Student: What is the target, and where is its site?

Tutor: It is a Knr4/Smi1-like domain-containing protein from Streptomyces, possibly just one domain. The site spans helices, strands and loops, largely near the C-terminus.

Student: The target sequence is: MTYELPVWSQITEWLRRNAPRSYAQLHEGATPDALAHTRARLGTALPEELSAMLRMNNGVQIDPNDPDGMRPRPSGKFISDFYGILPTYLITRVNEHMNAVYNDGERDGEWKQHWIPFAVESDWLYGLFVDGATGAVGSWSDGGPIEENVHPSLSAWLEESFHLMQSRADVYNEMVVWDIDGLDQEDLDQLT

The starting design, a 64-residue minibinder, is: DKREEFRRKQREFFALLRGEKTPENAREALRLFRRMVELKKEMGEDPEEFIIIFRYLLRRKFGI

Predicted starting complex, target first:
Amino acid sequence: MTYELPVWSQITEWLRRNAPRSYAQLHEGATPDALAHTRARLGTALPEELSAMLRMNNGVQIDPNDPDGMRPRPSGKFISDFYGILPTYLITRVNEHMNAVYNDGERDGEWKQHWIPFAVESDWLYGLFVDGATGAVGSWSDGGPIEENVHPSLSAWLEESFHLMQSRADVYNEMVVWDIDGLDQEDLDQLT
Amino acid sequence: DKREEFRRKQREFFALLRGEKTPENAREALRLFRRMVELKKEMGEDPEEFIIIFRYLLRRKFGI
């Protein structure tokens, strides 16, 4: 399914039916021009699955309470671990940030050119990237090393996320909500 | 500082959610929730999604 990402359609259809407040945070699909601009700014090709997802929905709305325009809106963080999918313009800003932080001094070369950040929790200290060469998903966290191959693909991550959403999330006032059981203080700070 | 107070109240609230389910803890959690909503409004923030999330947590833990 070169031009489709069926699991993403399953997630958005489920949101539309069950959690319309969460669904409402999804942007319309990115235009071909927005995707081309993003590729040019990143200097690397977008993996087919990431392109397919963004063509359907260009990430989620940014929290209007964030004057810096950095974090996803709380109702748009409907995936487990509170990740919000980034719109194309934030993908480029987060990528610039990752280069600035991880390619300085002794850390030079730690953020690879073919890594494309696509989801963050709140303050860009925690996020996910897709490897443009392999399609695998990796993660970063403040104070820890960058982890590669945490998921074999974007679709695999979304399949696990959808399973968790259906089995462990609730819907309250038309919004996907997660209980805090098992969360430490760092995770709890991400809720707000 | 209102933002500092908000962060402190939020930490106290989560500590209650991790503690025992008692009427005393439920009352204090509700008081903290109301204060945090008040602080959000005083800081000029829209509290709607905060209210949804934190009321869910109150109902889940304390049945209120």

Tutor: All structures and binding outcomes here are computed, not measured. Each step changes the parent, meaning the best binder so far.

Student: What do Arg11 to Ser, Glu45 to Thr, Ile52 to His and Arg55 to His together do to the complex?

Tutor: They are predicted to weaken it greatly, leaving no reliable pose. In the parent, Arg11 touches target Gln185, Glu45 touches target Asn65, and Ile52 and Arg55 both rest on target Tyr172. No single change can be blamed.

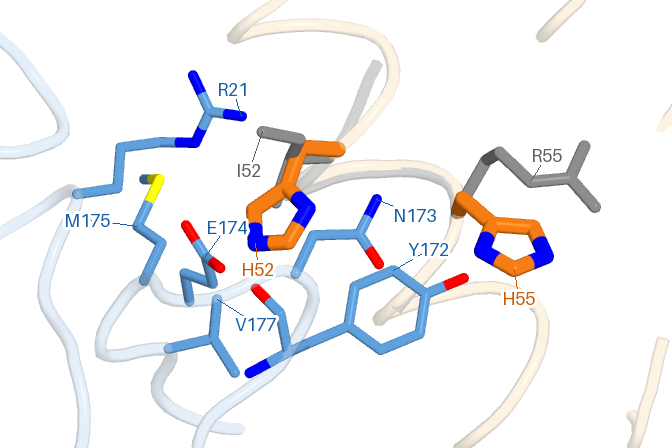
Ile52 to His and Arg55 to His overlaid on the parent's pose near target Arg21, Tyr172 and Met175, with old side chains gray, new ones orange and target residues blue. Only one of the repeated predictions is pictured each time, with dashes for its possible hydrogen bonds; the description keeps to bonds found in a majority of the models.

Student: Does Leu17 to Val undermine the parent?

Tutor: No, it keeps pace in the predictions. Either side chain in this first-helix position lies against target Ile180, so the smaller one seems sufficient. The parent stays.

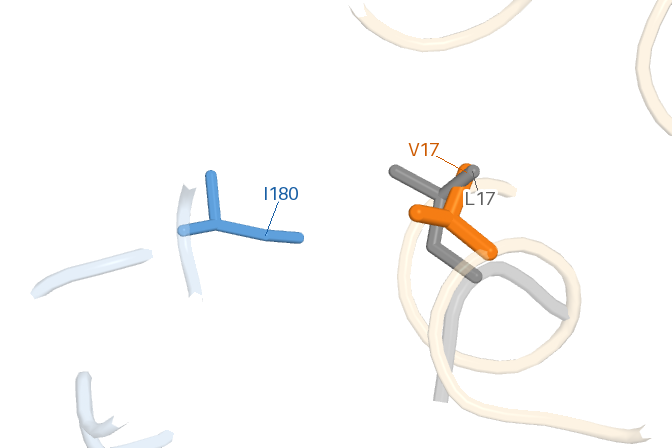
Leu17 to Val beside target Ile180.

Student: Is Gln10 to Asp an improvement?

Tutor: No, it is a large predicted regression, with no dependable pose. Gln10 hydrogen-bonds to target Thr192. Aspartate is shorter, cannot donate a side-chain hydrogen bond, and may be repelled by the target's acidic tail.

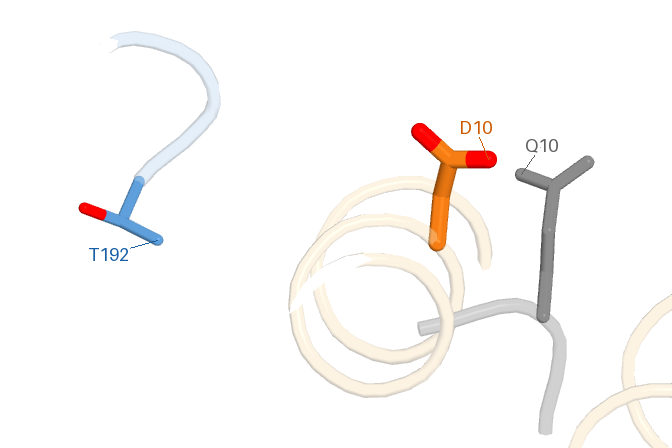
Gln10 to Asp beside target Thr192.

Student: What does Arg55 to Leu do to the complex?

Tutor: It weakens it in the model. Arg55, in the third helix, lies against target Tyr172, which leucine only grazes. The binder's loop also loses contact with target Asn65, so the cost may not be purely local.

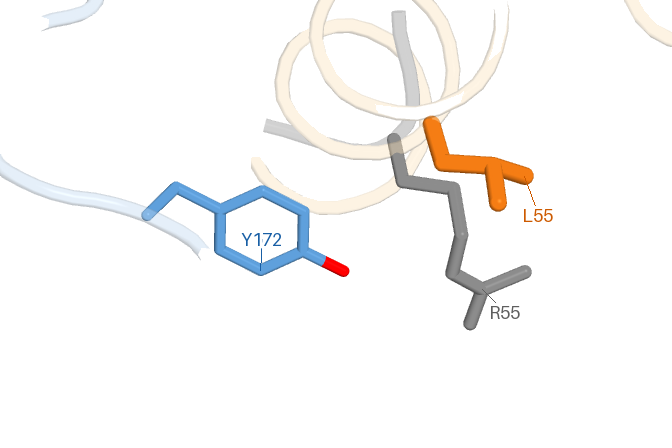
Arg55 to Leu beside target Tyr172.

Student: Does Glu49 to Ser undermine the parent?

Tutor: Yes, badly: the prediction finds no convincing pose. Glu49, in the third helix, forms a salt bridge with target Arg73 and hydrogen-bonds to target Ser75 and its backbone. Short, neutral serine probably cannot sustain that network.

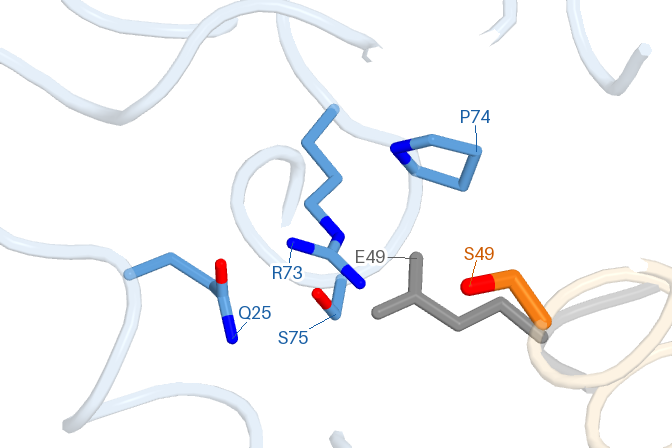
Glu49 to Ser overlaid on the parent's pose near target Arg73, Pro74 and Ser75.

Student: Does Tyr56 to Leu improve binding?

Tutor: No, predicted binding falls sharply and the pose becomes uncertain. Tyr56 sits against target Asp170, Tyr172 and Val177 and hydrogen-bonds to that aspartate. Leucine lacks both the ring and the hydroxyl, and either could matter.

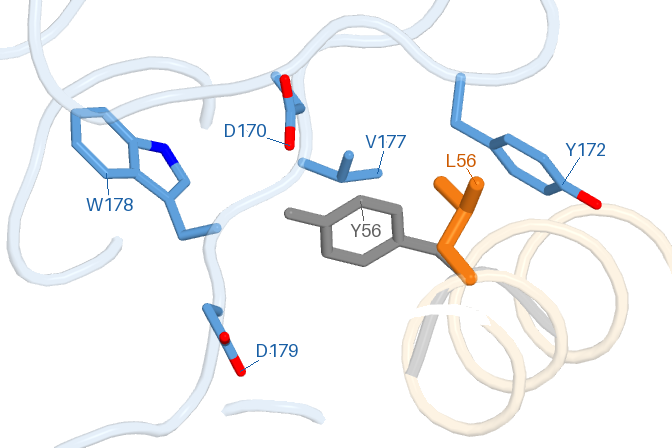
Tyr56 to Leu overlaid on the parent's pose near target Asp170, Tyr172 and Val177.

Student: How do Glu49 to Asp, Phe50 to Met, Arg55 to Glu and Leu57 to Trp together affect the complex?

Tutor: They are predicted to strengthen it, and all four pass into the new parent. Asp49 keeps its predecessor's bonds and adds a salt bridge to target Arg21. Flexible Met50 settles against target Thr192, which phenylalanine hardly reached. Glu55 still touches target Tyr172, and Trp57 meets target Asp179 as well as Ile180. The credit belongs to the group.

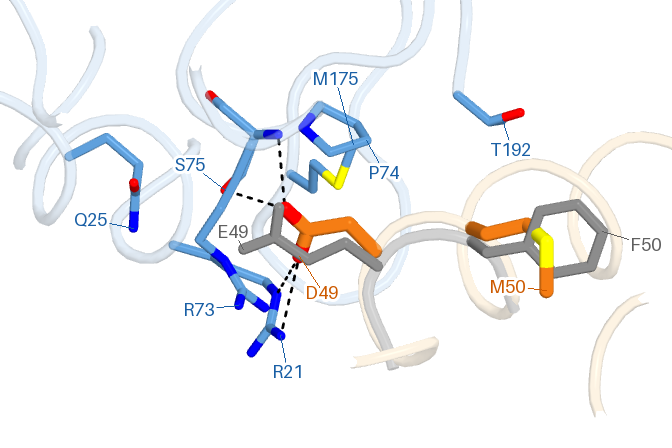
Glu49 to Asp and Phe50 to Met near target Arg21, Arg73, Ser75 and Thr192.

Student: Do Arg3 to Phe, Glu45 to Lys, Asp49 to Tyr and Met50 to Leu undermine this parent?

Tutor: Yes, the model says they do. Phe3 removes a positive charge near target Arg71, and Lys45 touches target Asn65. But Leu50 scarcely reaches target Thr192, and Tyr49 loses the aspartate's salt bridges and hydrogen bonds. That loss is a plausible cause, though it is not isolated.

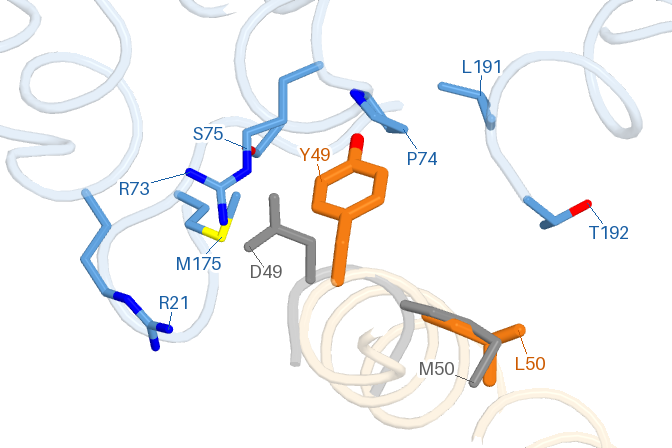
Asp49 to Tyr and Met50 to Leu near target Arg21, Arg73, Ser75 and Thr192.

Student: Is Arg7 to Lys an improvement?

Tutor: No, predicted binding is neither better nor worse. Both are positive, and neither makes a lasting target contact here. Arg7 stays.

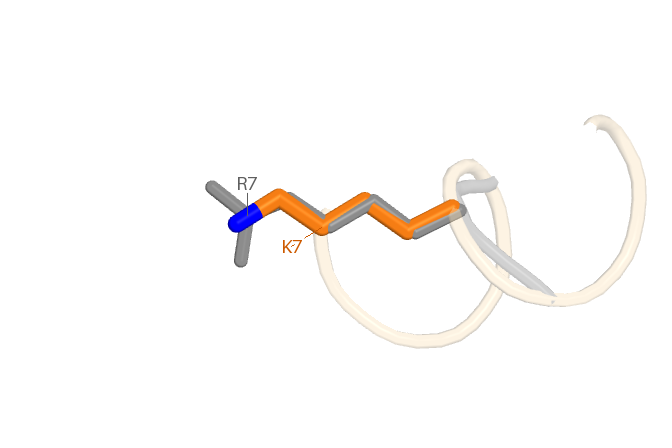
Arg7 to Lys, with no target residue close enough to draw.

Student: What does Trp57 back to Leu do to the complex?

Tutor: Nothing notable is predicted. Leucine gives up target Asp179 but keeps Ile180, suggesting that tryptophan's extra bulk is optional. The parent keeps Trp57.

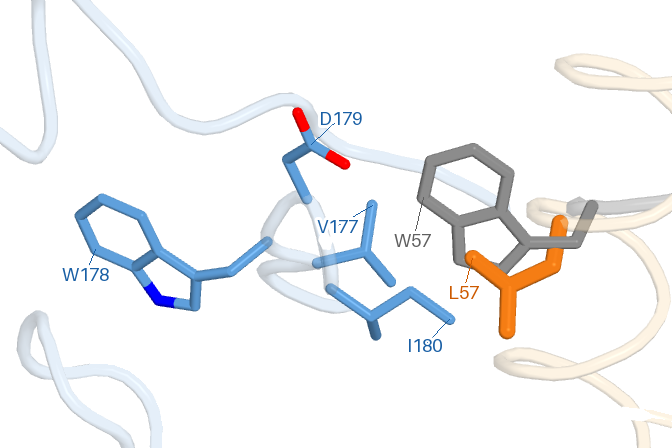
Trp57 to Leu near target Asp179 and Ile180.

Student: Do Arg3 to Trp, Phe14 to Lys, Asp49 to Glu and Tyr56 to Leu undermine the parent?

Tutor: Yes, severely, and no trustworthy pose is predicted. Tyr56 to Leu may suffice, given its effect alone. Lys14 also puts a charge where phenylalanine met the target's nonpolar Ile180, Leu188 and Leu191.

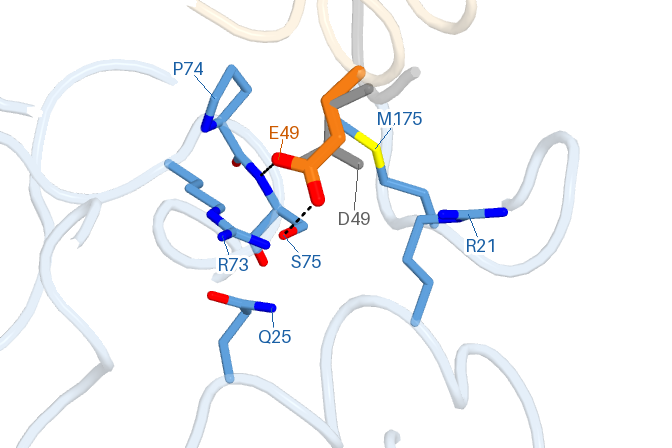
Asp49 to Glu near target Arg21, Arg73 and Ser75.

Student: Does Ile52 to Met improve binding?

Tutor: No, it is a large computed regression. Methionine still touches target Arg21, Asn173 and Met175 but loses Tyr172. Isoleucine's branched shape may fit this spot better, though one lost contact hardly explains so steep a drop.

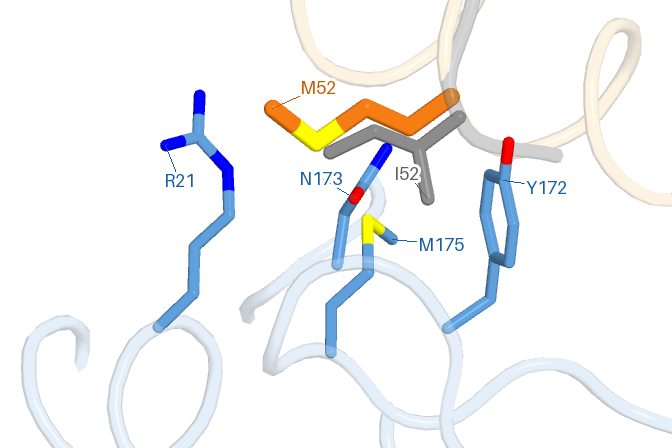
Ile52 to Met among target Arg21, Tyr172, Asn173 and Met175.

Student: What does Ile53 to Val do to the complex?

Tutor: Nothing notable in the model. Valine loses target Leu191 and only brushes Met175, so snug packing here seems dispensable. Ile53 stays.

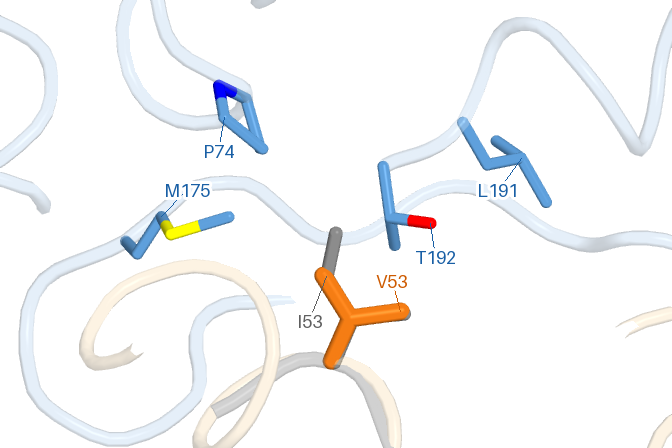
Ile53 to Val near target Met175 and Leu191.

Student: Do Asp49 to Glu, Ile53 to Tyr, Glu55 to Arg and Trp57 to Leu undermine the parent?

Tutor: No, the variant is predicted to keep pace, and the parent stays. Glu49 holds target Arg73 and Ser75 but loses the Arg21 salt bridge. Tyr53 reaches target Val177 and hydrogen-bonds to the backbone of Trp178, while Arg55 and Leu57 make less contact. Gains and losses may cancel.

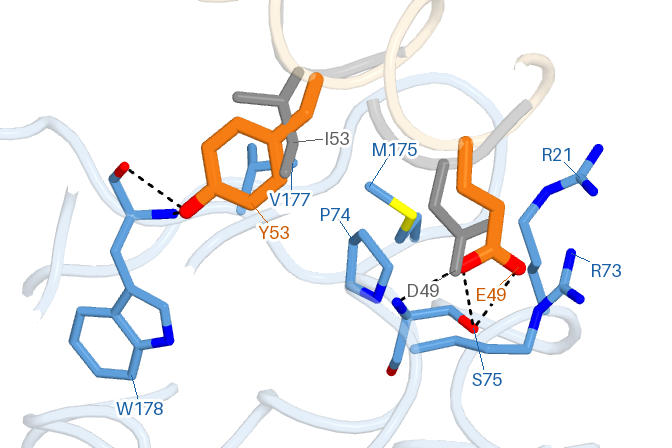
Asp49 to Glu and Ile53 to Tyr near target Arg73, Ser75, Met175 and Trp178.

Student: Is Asp49 to His an improvement?

Tutor: No, it is a predicted regression. Histidine gains a hydrogen bond to the backbone of target Leu191, but loses both salt bridges and the bonds to target Ser75. With serine and tyrosine, this points to a need for negative charge here.

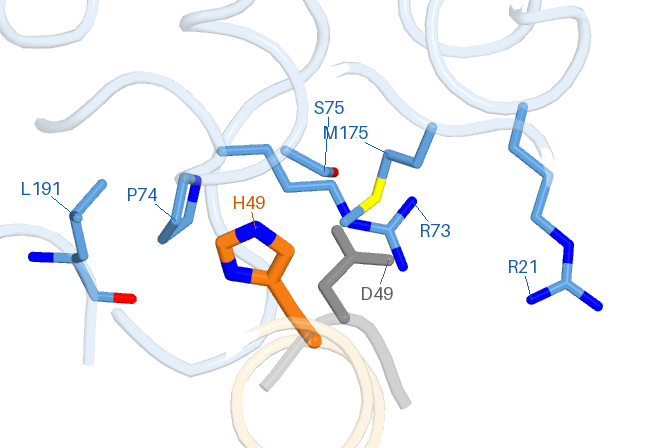
Asp49 to His near target Arg21, Arg73, Ser75 and Leu191.

Student: What does Leu17 to Val do on this parent?

Tutor: It strengthens the modeled complex and is carried forward. Here leucine only skims target Ile180, whereas valine rests against it. Binder Arg7 also gains a hydrogen bond to the backbone of target Asp189. The same change was neutral earlier, so its value apparently depends on the surrounding design.

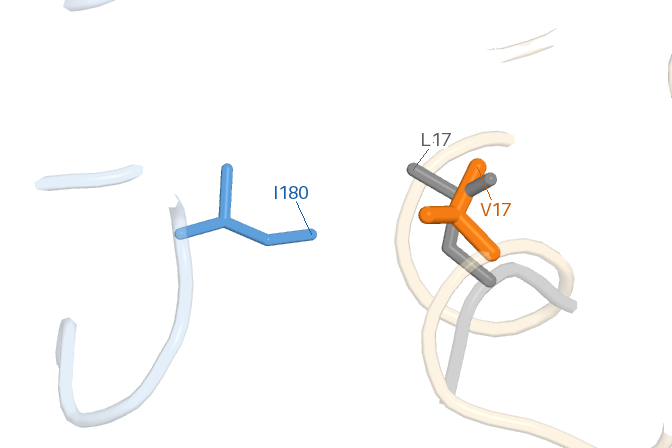
Leu17 to Val beside target Ile180.

Student: Does Phe14 to His undermine that parent?

Tutor: No, it is predicted to build on it, and His14 is kept. Histidine loses target Leu191, but retains Ile180 and Leu188 and hydrogen-bonds to Gln185. Binder Arg18 now bonds to that glutamine too. A polar ring seems to suit this border between nonpolar and polar surface.

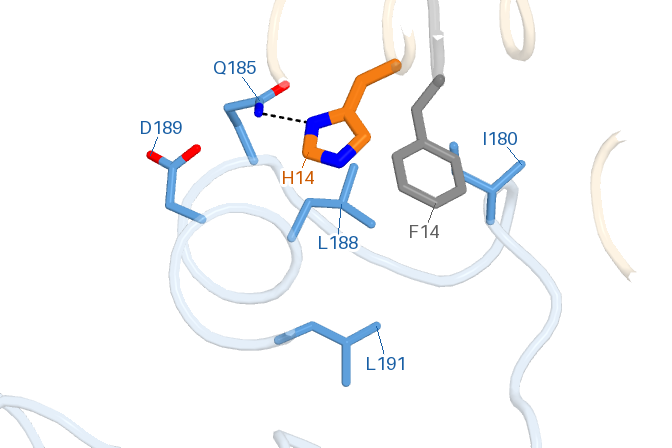
Phe14 to His near target Ile180, Gln185, Leu188 and Leu191.

Student: Does Arg7 to Glu improve binding?

Tutor: No, it is a large predicted regression. Arg7 lies near the like-charged target Arg71, yet glutamate forms no stable contact. Binder Arg18 loses its bond to target Gln185, and binder Asp49 its bridge to target Arg21. Since lysine was tolerated, repulsion from the target's acidic tail is possible, but the contacts don't settle it.

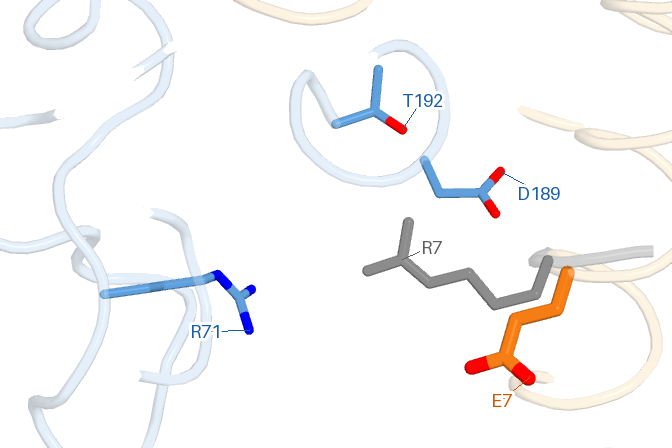
Arg7 to Glu near target Arg71, Asp189 and Thr192.

Student: Which design is best overall?

Tutor: The one with His14, Val17, Asp49, Met50, Glu55 and Trp57. It has a confidently modeled interface and is predicted to bind far better than the start.

Its sequence is: DKREEFRRKQREFHALVRGEKTPENAREALRLFRRMVELKKEMGEDPEDMIIIFEYWLRRKFGI

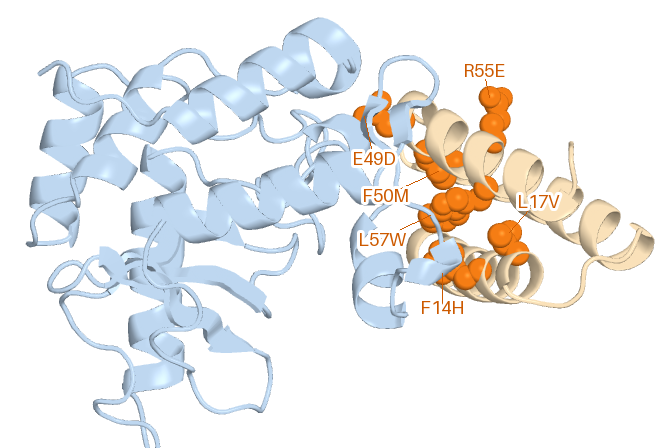
The final complex, with the target pale blue, the binder pale orange and side chains that differ from the start as orange spheres.

Student: What does this target want from a binder?

Tutor: On the binder's third helix, the predictions favor an acid at 49 facing target Arg21, Arg73 and Ser75, branched isoleucine at 52 against target Tyr172 and Met175, and tyrosine at 56 bonding to target Asp170. Positions 53 and 57 accept nonpolar side chains of varied size.

On the first helix, they favor a positive residue at 7, glutamine at 10 for target Thr192, histidine at 14 for target Gln185 and Leu188, and compact valine at 17 against target Ile180. They argue against acids at 7 or 10, uncharged residues at 49, methionine at 52, and leucine at 55 or 56.